# Shaping a nanobody against a bacterial ArsR-type protein

Our target is a bacterial HTH arsR-type domain-containing protein.

Here is its sequence: MQARATGPTIDDVFHALGDPTRRAIVERLSQRPESMSDLAAPFDMSLAAVGQHVQVLERSGLVRTEKIGRTRTCEINPLGMALARQWLEARRRLWETRFDRLADFLGENEDGAD

And here is the starting nanobody, numbered sequentially along the chain: QVQLQESGGGLVQAGGSLRLSCAASGTISIDDVMGWYRQAPGKEREFVATILSDGEKIYADSVKGRFTISRDNAKNTVYLQMNSLKPEDTAVYYCAVIRVGYSISLGRPSYWGQGTQVTVSS

Backbone model:
Amino acid sequence: MQARATGPTIDDVFHALGDPTRRAIVERLSQRPESMSDLAAPFDMSLAAVGQHVQVLERSGLVRTEKIGRTRTCEINPLGMALARQWLEARRRLWETRFDRLADFLGENEDGAD
Amino acid sequence: QVQLQESGGGLVQAGGSLRLSCAASGTISIDDVMGWYRQAPGKEREFVATILSDGEKIYADSVKGRFTISRDNAKNTVYLQMNSLKPEDTAVYYCAVIRVGYSISLGRPSYWGQGTQVTVSS
């Protein structure tokens, strides 16, 4: 097993979400936490195969699991989801900054833009 | 290169409150956000709270409803208001810059402060 000393990356997030089954799992968990067995029920897959998908999602930081009594519960990891959204938002902010610099280049400052 | 300066730690009775501050000096990347982690004796460092650029606040389950993170963007400073403190909140609290980038660890802090001790006595 190759341990990740620094934790998940944004590349891990996009890899995890590139699979339709994993996207469906995330959609279900966005509504409520579910046990591993309840997650497996609607998929045309073995429990072990669904478990492997959950493991990929957990390593990406999008999902976390916790053993509560005799049950392993899966849920969205709010920190992982928020950081992925922040990455996307930062790209948008960079794009807006490019637009602002172009506007300054093409003309003088506008009222209310200062 | 970023330097982080925490303040506000100390000794407090259970049920009490403390407010931590962390000022960042140097360059903060557009991809970075500031947050708080803590490390209790004999335990691994754990996430406590962060605030994203749009103001969204994320908390560890153990502190929700008791801790509040806030930020002053003009000063590159984050605050952690800690209410209803419990003995299990005793830890060294670290300010951190959490780097959010394509080829860099998501949720792994890039920079750490030196830490400030918080001790909650019963």

Every structure and outcome that follows is computed from a structural model, so take them as plausible predictions that no experiment has checked.

## Design 1

We begin with L52->F, G101->A and G107->K in the nanobody, and get a predicted loss against our baseline, the starting sequence. There, L52 in CDR2 rests on target A82 and Q86, while both CDR3 glycines only graze the target. The variant has no reliable placement, so we cannot tell which larger side chain is responsible.

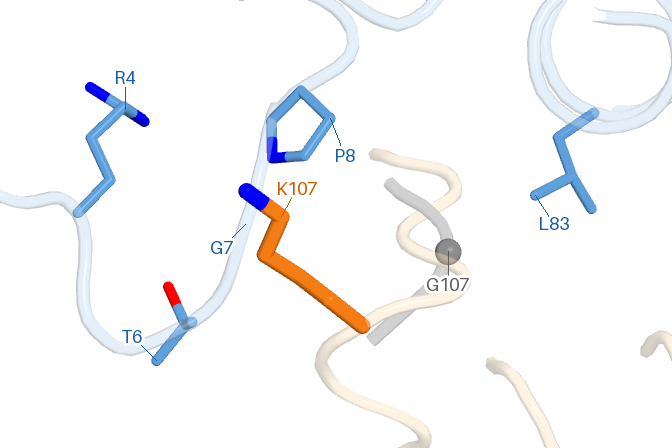
G107->K is overlaid on the baseline pose near target T6, P8 and L83, with the old side chain gray, the new one orange and target residues blue. Only one of the repeated predictions is pictured each time, with dashes for its possible hydrogen bonds; a bond that most other predictions lack is treated as absent in the text.

## Design 2

S53->D and I58->W together bring a large predicted loss. Both sit in CDR2, where S53 hydrogen-bonds to target Q86 and R93, and I58 lies against target P78, L79 and A82. We are adding charge and bulk at once, and the resulting complex is too uncertain to separate their effects.

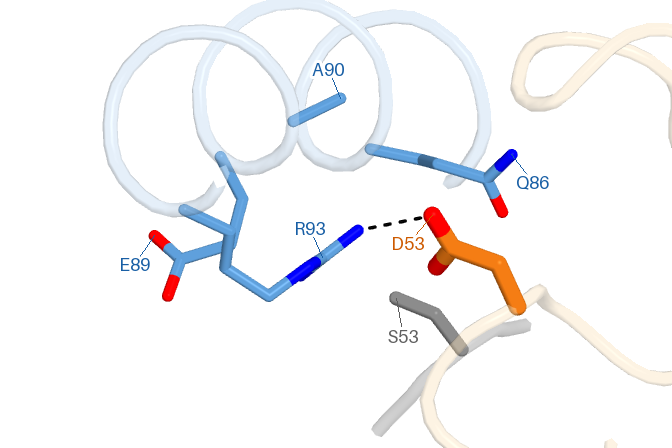
S53->D is shown with target Q86, E89, A90 and R93.

## Design 3

Next we pair D54->N with I58->W, and the predicted loss is again large. Neutral asparagine cannot keep D54's salt bridge to target R85. We have no dependable new structure, but the tryptophan shared with design 2 makes position 58 a suspect in this background.

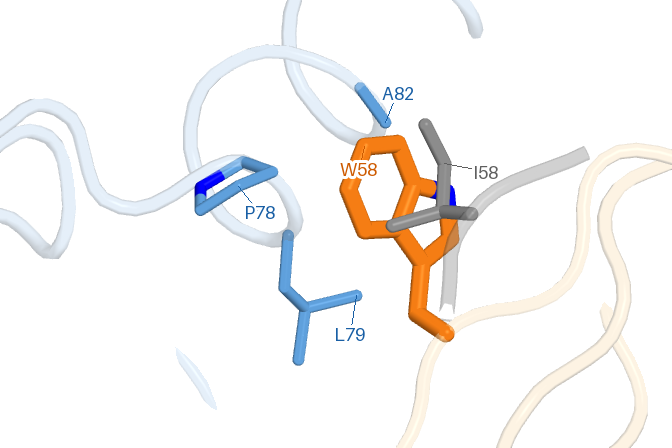
I58->W appears beside target P78, L79 and A82.

## Design 4

With I30->L, L52->P and G107->K, we see a large predicted loss. In the baseline, I30 in CDR1 leans on target R93 and L94, and its backbone hydrogen-bonds to that arginine. Proline could distort CDR2 by restricting its backbone, though without a credible pose that remains a guess.

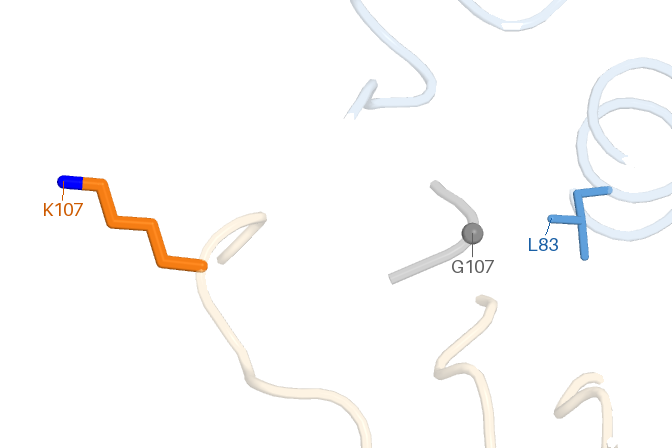
G107->K is superimposed on the baseline pose near target L83.

## Design 5

Now take I58->W with G101->T: a large predicted loss. This enlarges both the residue against target P78, L79 and A82 and a glycine that skims target I10 and W87. The model cannot settle on a complex, and again the tryptophan is the common thread.

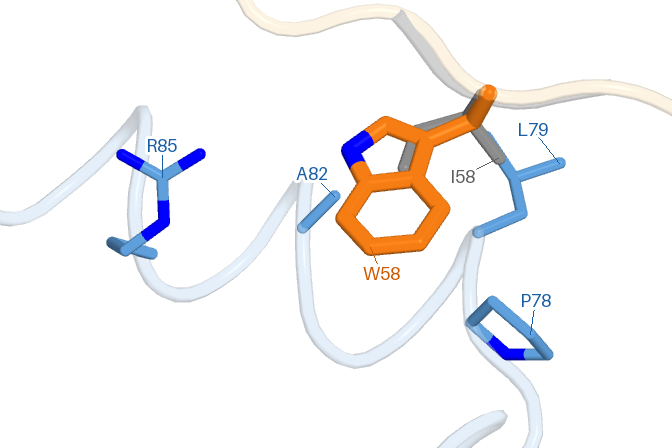
I58->W is laid over the baseline pose by target P78, L79, A82 and R85.

## Design 6

V100->Y and S105->G leave the prediction about level. In CDR3, V100 contacts target L83 and W87; tyrosine reaches target T9, I10, V13 and L83 and hydrogen-bonds to the backbone of target S60. But glycine gives up S105's hydrogen bonds to the target backbone at T6 and G7, and binder Y102 leaves target W87. Those changes may cancel.

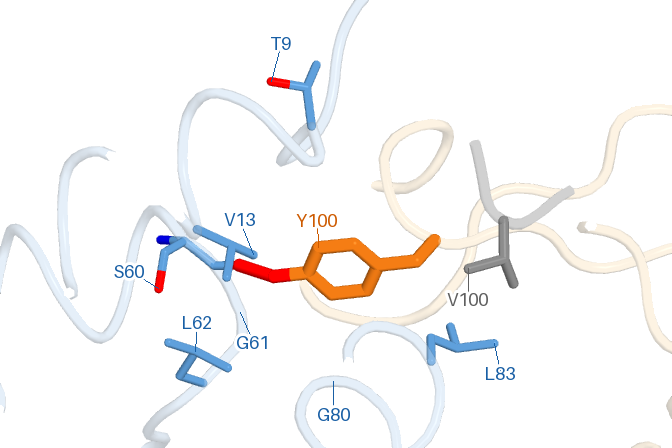
V100->Y is shown in the new pose with target T9, V13, S60 and L83.

## Design 7

Combining S53->A, G101->Y and L106->I gives a predicted loss. Alanine drops the hydrogen bonds to target Q86 and R93, while tyrosine finds target L94. Residue 106 keeps target L83 and trades T9 for A84, but loses its backbone bond to target P8. Binder S105 also releases target G7, so the missing hydrogen bonds may outweigh the new packing.

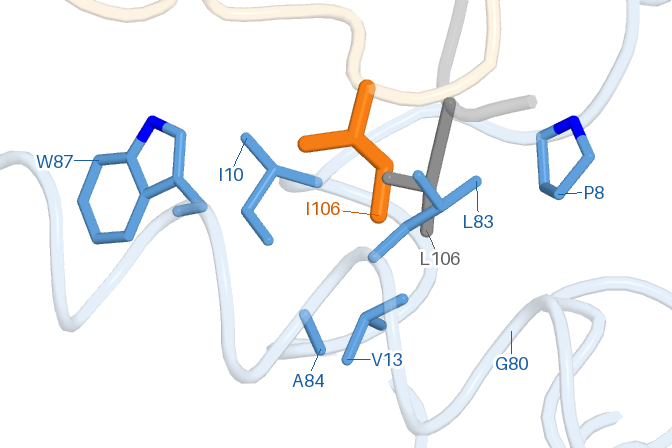
L106->I appears with target P8, L83 and A84.

## Design 8

For I30->T, S53->D and I58->R, the result is a large predicted loss. The isoleucines that met target L94 and L79, respectively, become polar or charged, and the serine by target R93 becomes an acid. Losing hydrophobic surface is a reasonable explanation, but we have no trustworthy pose to check it against.

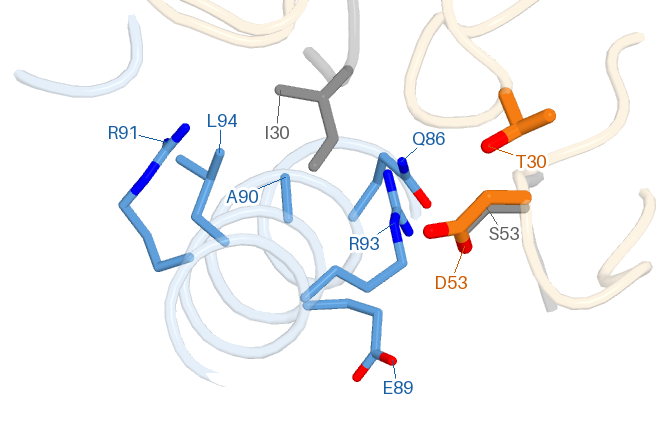
S53->D and I30->T are overlaid on the baseline pose near target Q86, R93 and L94.

## Design 9

V100->L, G101->T and S103->T make no appreciable predicted difference. Leucine keeps target L83 and W87 and adds Q86. T101 only brushes target W87, and residue 103 still has no lasting contact. Notice that threonine at 101 is tolerated here, which points further toward the tryptophan in design 5.

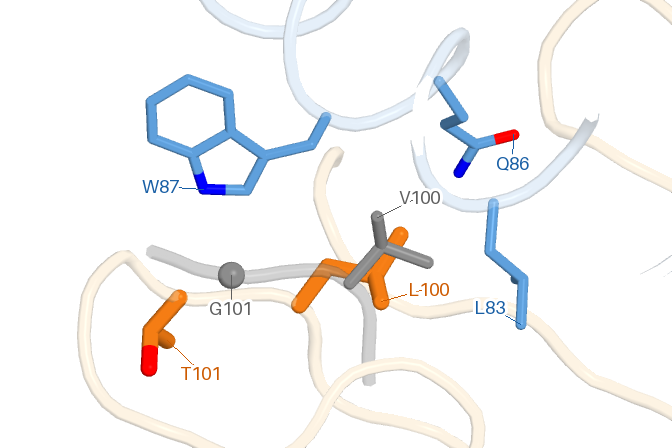
V100->L and G101->T are drawn with target L83, Q86 and W87.

## Design 10

We try I30->R, G101->S and G107->V, and the prediction holds steady. Arginine loses the contacts with target R93 and L94, perhaps through charge repulsion. In possible compensation, the S101 backbone hydrogen-bonds to target W87 and V107 meets target P8. Binder D31 also switches its salt bridge from target R91 to R93.

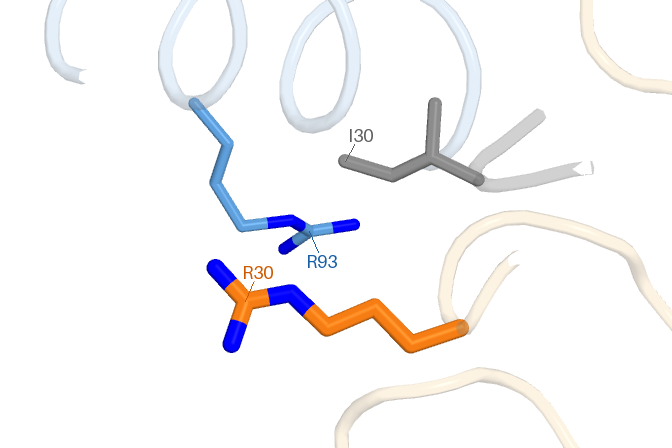
I30->R is shown in the new pose with target R93.

## Design 11

S53->R with I104->F is a predicted tie. Arginine keeps the backbone hydrogen bond to target Q86 but puts positive charge near target R93. In CDR3, where I104 makes only glancing contact, phenylalanine settles against target T9, I10 and L83. That packing may offset the repulsion and binder Y102's departure from target W87.

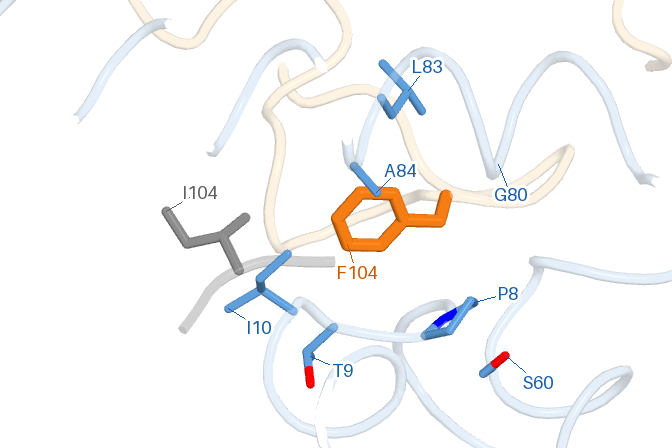
I104->F appears in the new pose among target T9, I10 and L83.

## Design 12

D54->N and Y102->E yield neither a predicted gain nor a loss. The salt bridge to target R85 disappears, as does the tyrosine's packing against target I10 and W87. Binder D31 gains a backbone hydrogen bond to target Q86. Apparently neither original side chain is essential here.

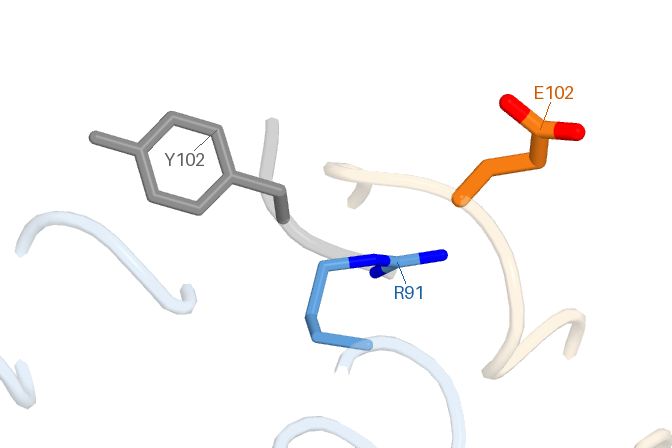
Y102->E is drawn in the new pose with target R91.

## Design 13

With G101->T and R108->Y, the prediction is essentially unchanged. Threonine stays at the fringe of target I10 and W87, and tyrosine rests on target T6 just as arginine did. This suggests that the binder does not need a positive charge at 108.

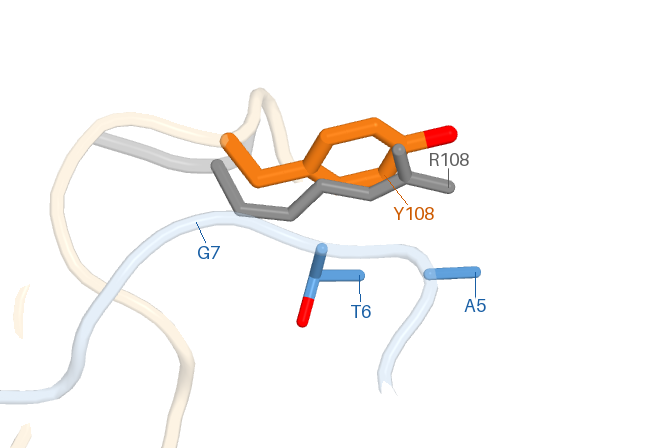
R108->Y is shown beside target A5, T6 and G7.

## Design 14

I104->V and L106->K produce a predicted loss. The baseline's L106 lies against target T9 and L83 and pairs its backbone with target P8. Lysine would bring charge to a largely nonpolar spot, while valine shortens a side chain already making little contact. Either could matter, and the variant's placement is unresolved.

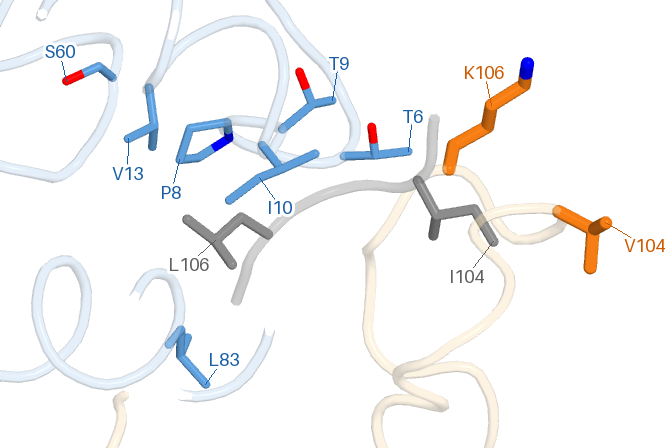
L106->K and I104->V are overlaid on the baseline pose near target P8, T9, I10 and L83.

## Design 15

I30->V, S53->Y and G101->D come out about even in the prediction. Valine largely withdraws from target R93 and L94. Tyrosine, however, lies against that arginine and keeps the backbone bond to target Q86, so one loop may be covering for another. D101 merely grazes target R91.

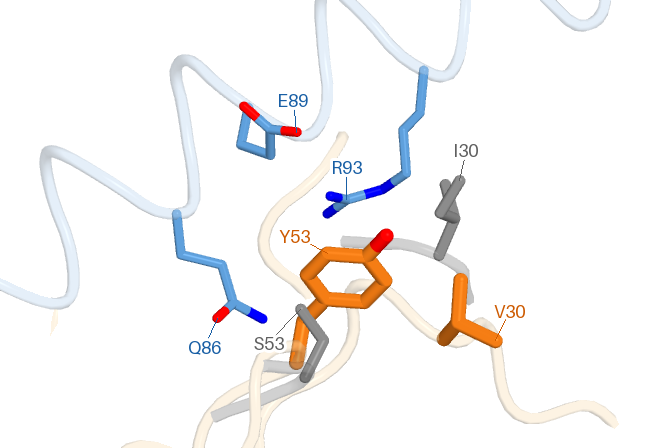
I30->V and S53->Y appear in the new pose with target Q86, E89 and R93.

## Design 16

Now we combine D54->N with I104->L, and get a predicted gain. Where isoleucine only skimmed the surface, leucine nestles against target I10, L83 and W87 and forms a backbone hydrogen bond with target I10. Asparagine again gives up the salt bridge to target R85. Elsewhere, binder D31 moves from target R91 to R93, and binder I30 and V100 lose some packing.

D54->N brought no gain in design 12, so leucine's fit in this hydrophobic patch is the likelier cause, though neither mutation is tested alone. We carry both forward as the new baseline.

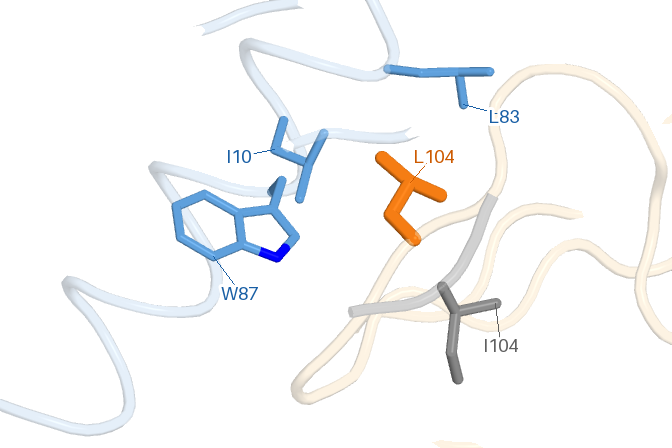
I104->L is shown in the new pose with target I10, L83 and W87.

## Design 17

From that baseline, I58->M and L104->M cause a large predicted loss. Both alter hydrophobic contacts: I58 with target P78, L79 and A82, and L104 with target I10, L83 and W87. Methionine is nonpolar too, but unbranched and more flexible, so shape may matter. No convincing complex emerges to tell us at which site, and we keep the baseline.

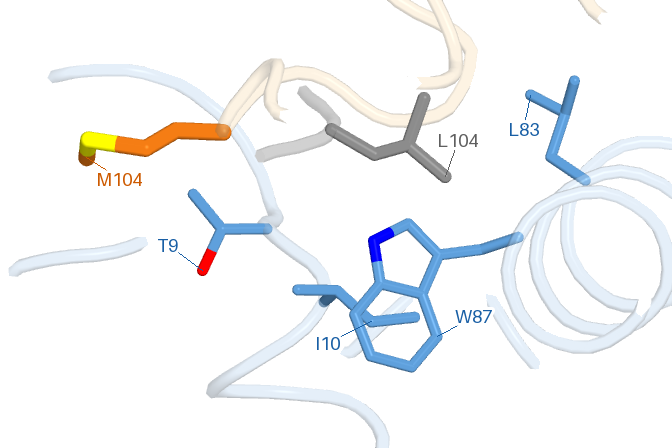
L104->M is superimposed on the baseline pose near target T9, I10, L83 and W87.

## Design 18

I30->F, S53->D and V100->L deliver a predicted gain. In this baseline I30 hardly reaches the target, whereas phenylalanine covers target A90, R93 and L94, with a backbone hydrogen bond to target Q86. Serine 53 offered only a hydrogen bond to target Q86; aspartate holds that residue through its backbone and forms salt bridges with target R85 and R93. Leucine 100 adds target L83 to its contacts with Q86 and W87, and binder D31 returns to target R91.

An acid between arginines makes chemical sense, and the earlier losses with S53->D both also changed position 58. Still, the credit belongs to the group, and all three mutations join the baseline.

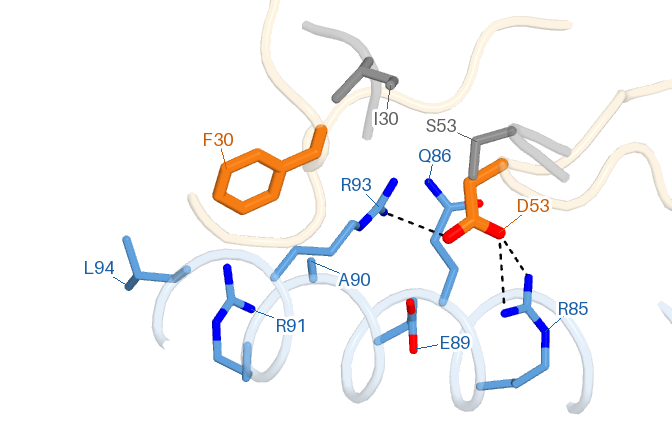
S53->D and I30->F are drawn with target R85, Q86, A90, R93 and L94.

## Design 19

We apply I58->W and G101->T to this baseline, and the outcome is a predicted gain. Tryptophan keeps target P78 and L79 but lets go of A82. Threonine hydrogen-bonds to target W87, where glycine had no stable contact. Binder L104 gains a backbone bond to target P8 and packing on I10, while binder V33, F47 and L52 each shed some contact.

Remember that this very pair gave a large predicted loss in design 5. The mutations adopted since then may seat the nanobody so that tryptophan fits, although the contacts do not show how. We keep both mutations.

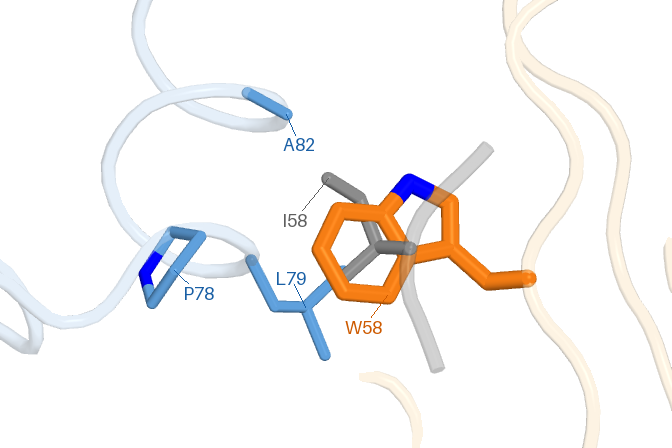
I58->W is shown with target P78, L79 and A82.

## What this target wants from a binder

Design 19 is our best overall, with a confidently modelled interface and a large predicted gain over the start. It carries I30->F, S53->D, D54->N, I58->W, V100->L, G101->T and I104->L.

Here is its sequence: QVQLQESGGGLVQAGGSLRLSCAASGTISFDDVMGWYRQAPGKEREFVATILDNGEKWYADSVKGRFTISRDNAKNTVYLQMNSLKPEDTAVYYCAVIRLTYSLSLGRPSYWGQGTQVTVSS

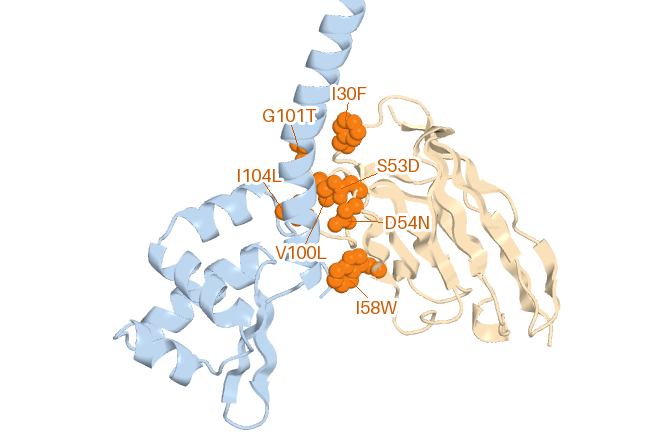
The whole final complex shows the target in pale blue, the binder in pale orange and the side chains changed from the start as orange spheres.

So what do the predictions favor? First, hydrophobic CDR3 side chains of suitable shape. Leucine at 104 covers target P8, T9, I10, L83 and A84 while pairing with the target backbone. Leucine at 100 meets target L83, Q86 and W87, and leucine at 106 meets target L79. Beside them, a small polar threonine at 101 supplies a hydrogen bond to target W87.

Second, they favor acids facing the target's arginine-rich helix: binder D53 between target R85 and R93, and binder D31 at target R91. The acid at binder position 54 appears dispensable. An aromatic residue at 30 covers target A90, R93 and L94, and the binder's backbone at 30 and 53 holds target Q86.

Third, they favor nonpolar CDR2 contacts, with leucine at 52 on target A82 and isoleucine or tryptophan at 58 on target P78 and L79. Treat 58 with care, since every design that changes it has a large predicted loss until the other mutations are in place.

The predictions discourage the combinations carrying lysine at 106 or 107, proline or phenylalanine at 52, arginine at 58, or methionine at both 58 and 104, though none of these is tested alone. And because the same mutations can lose on one baseline and gain on another, a rejected change can deserve a second look once the interface around it has changed.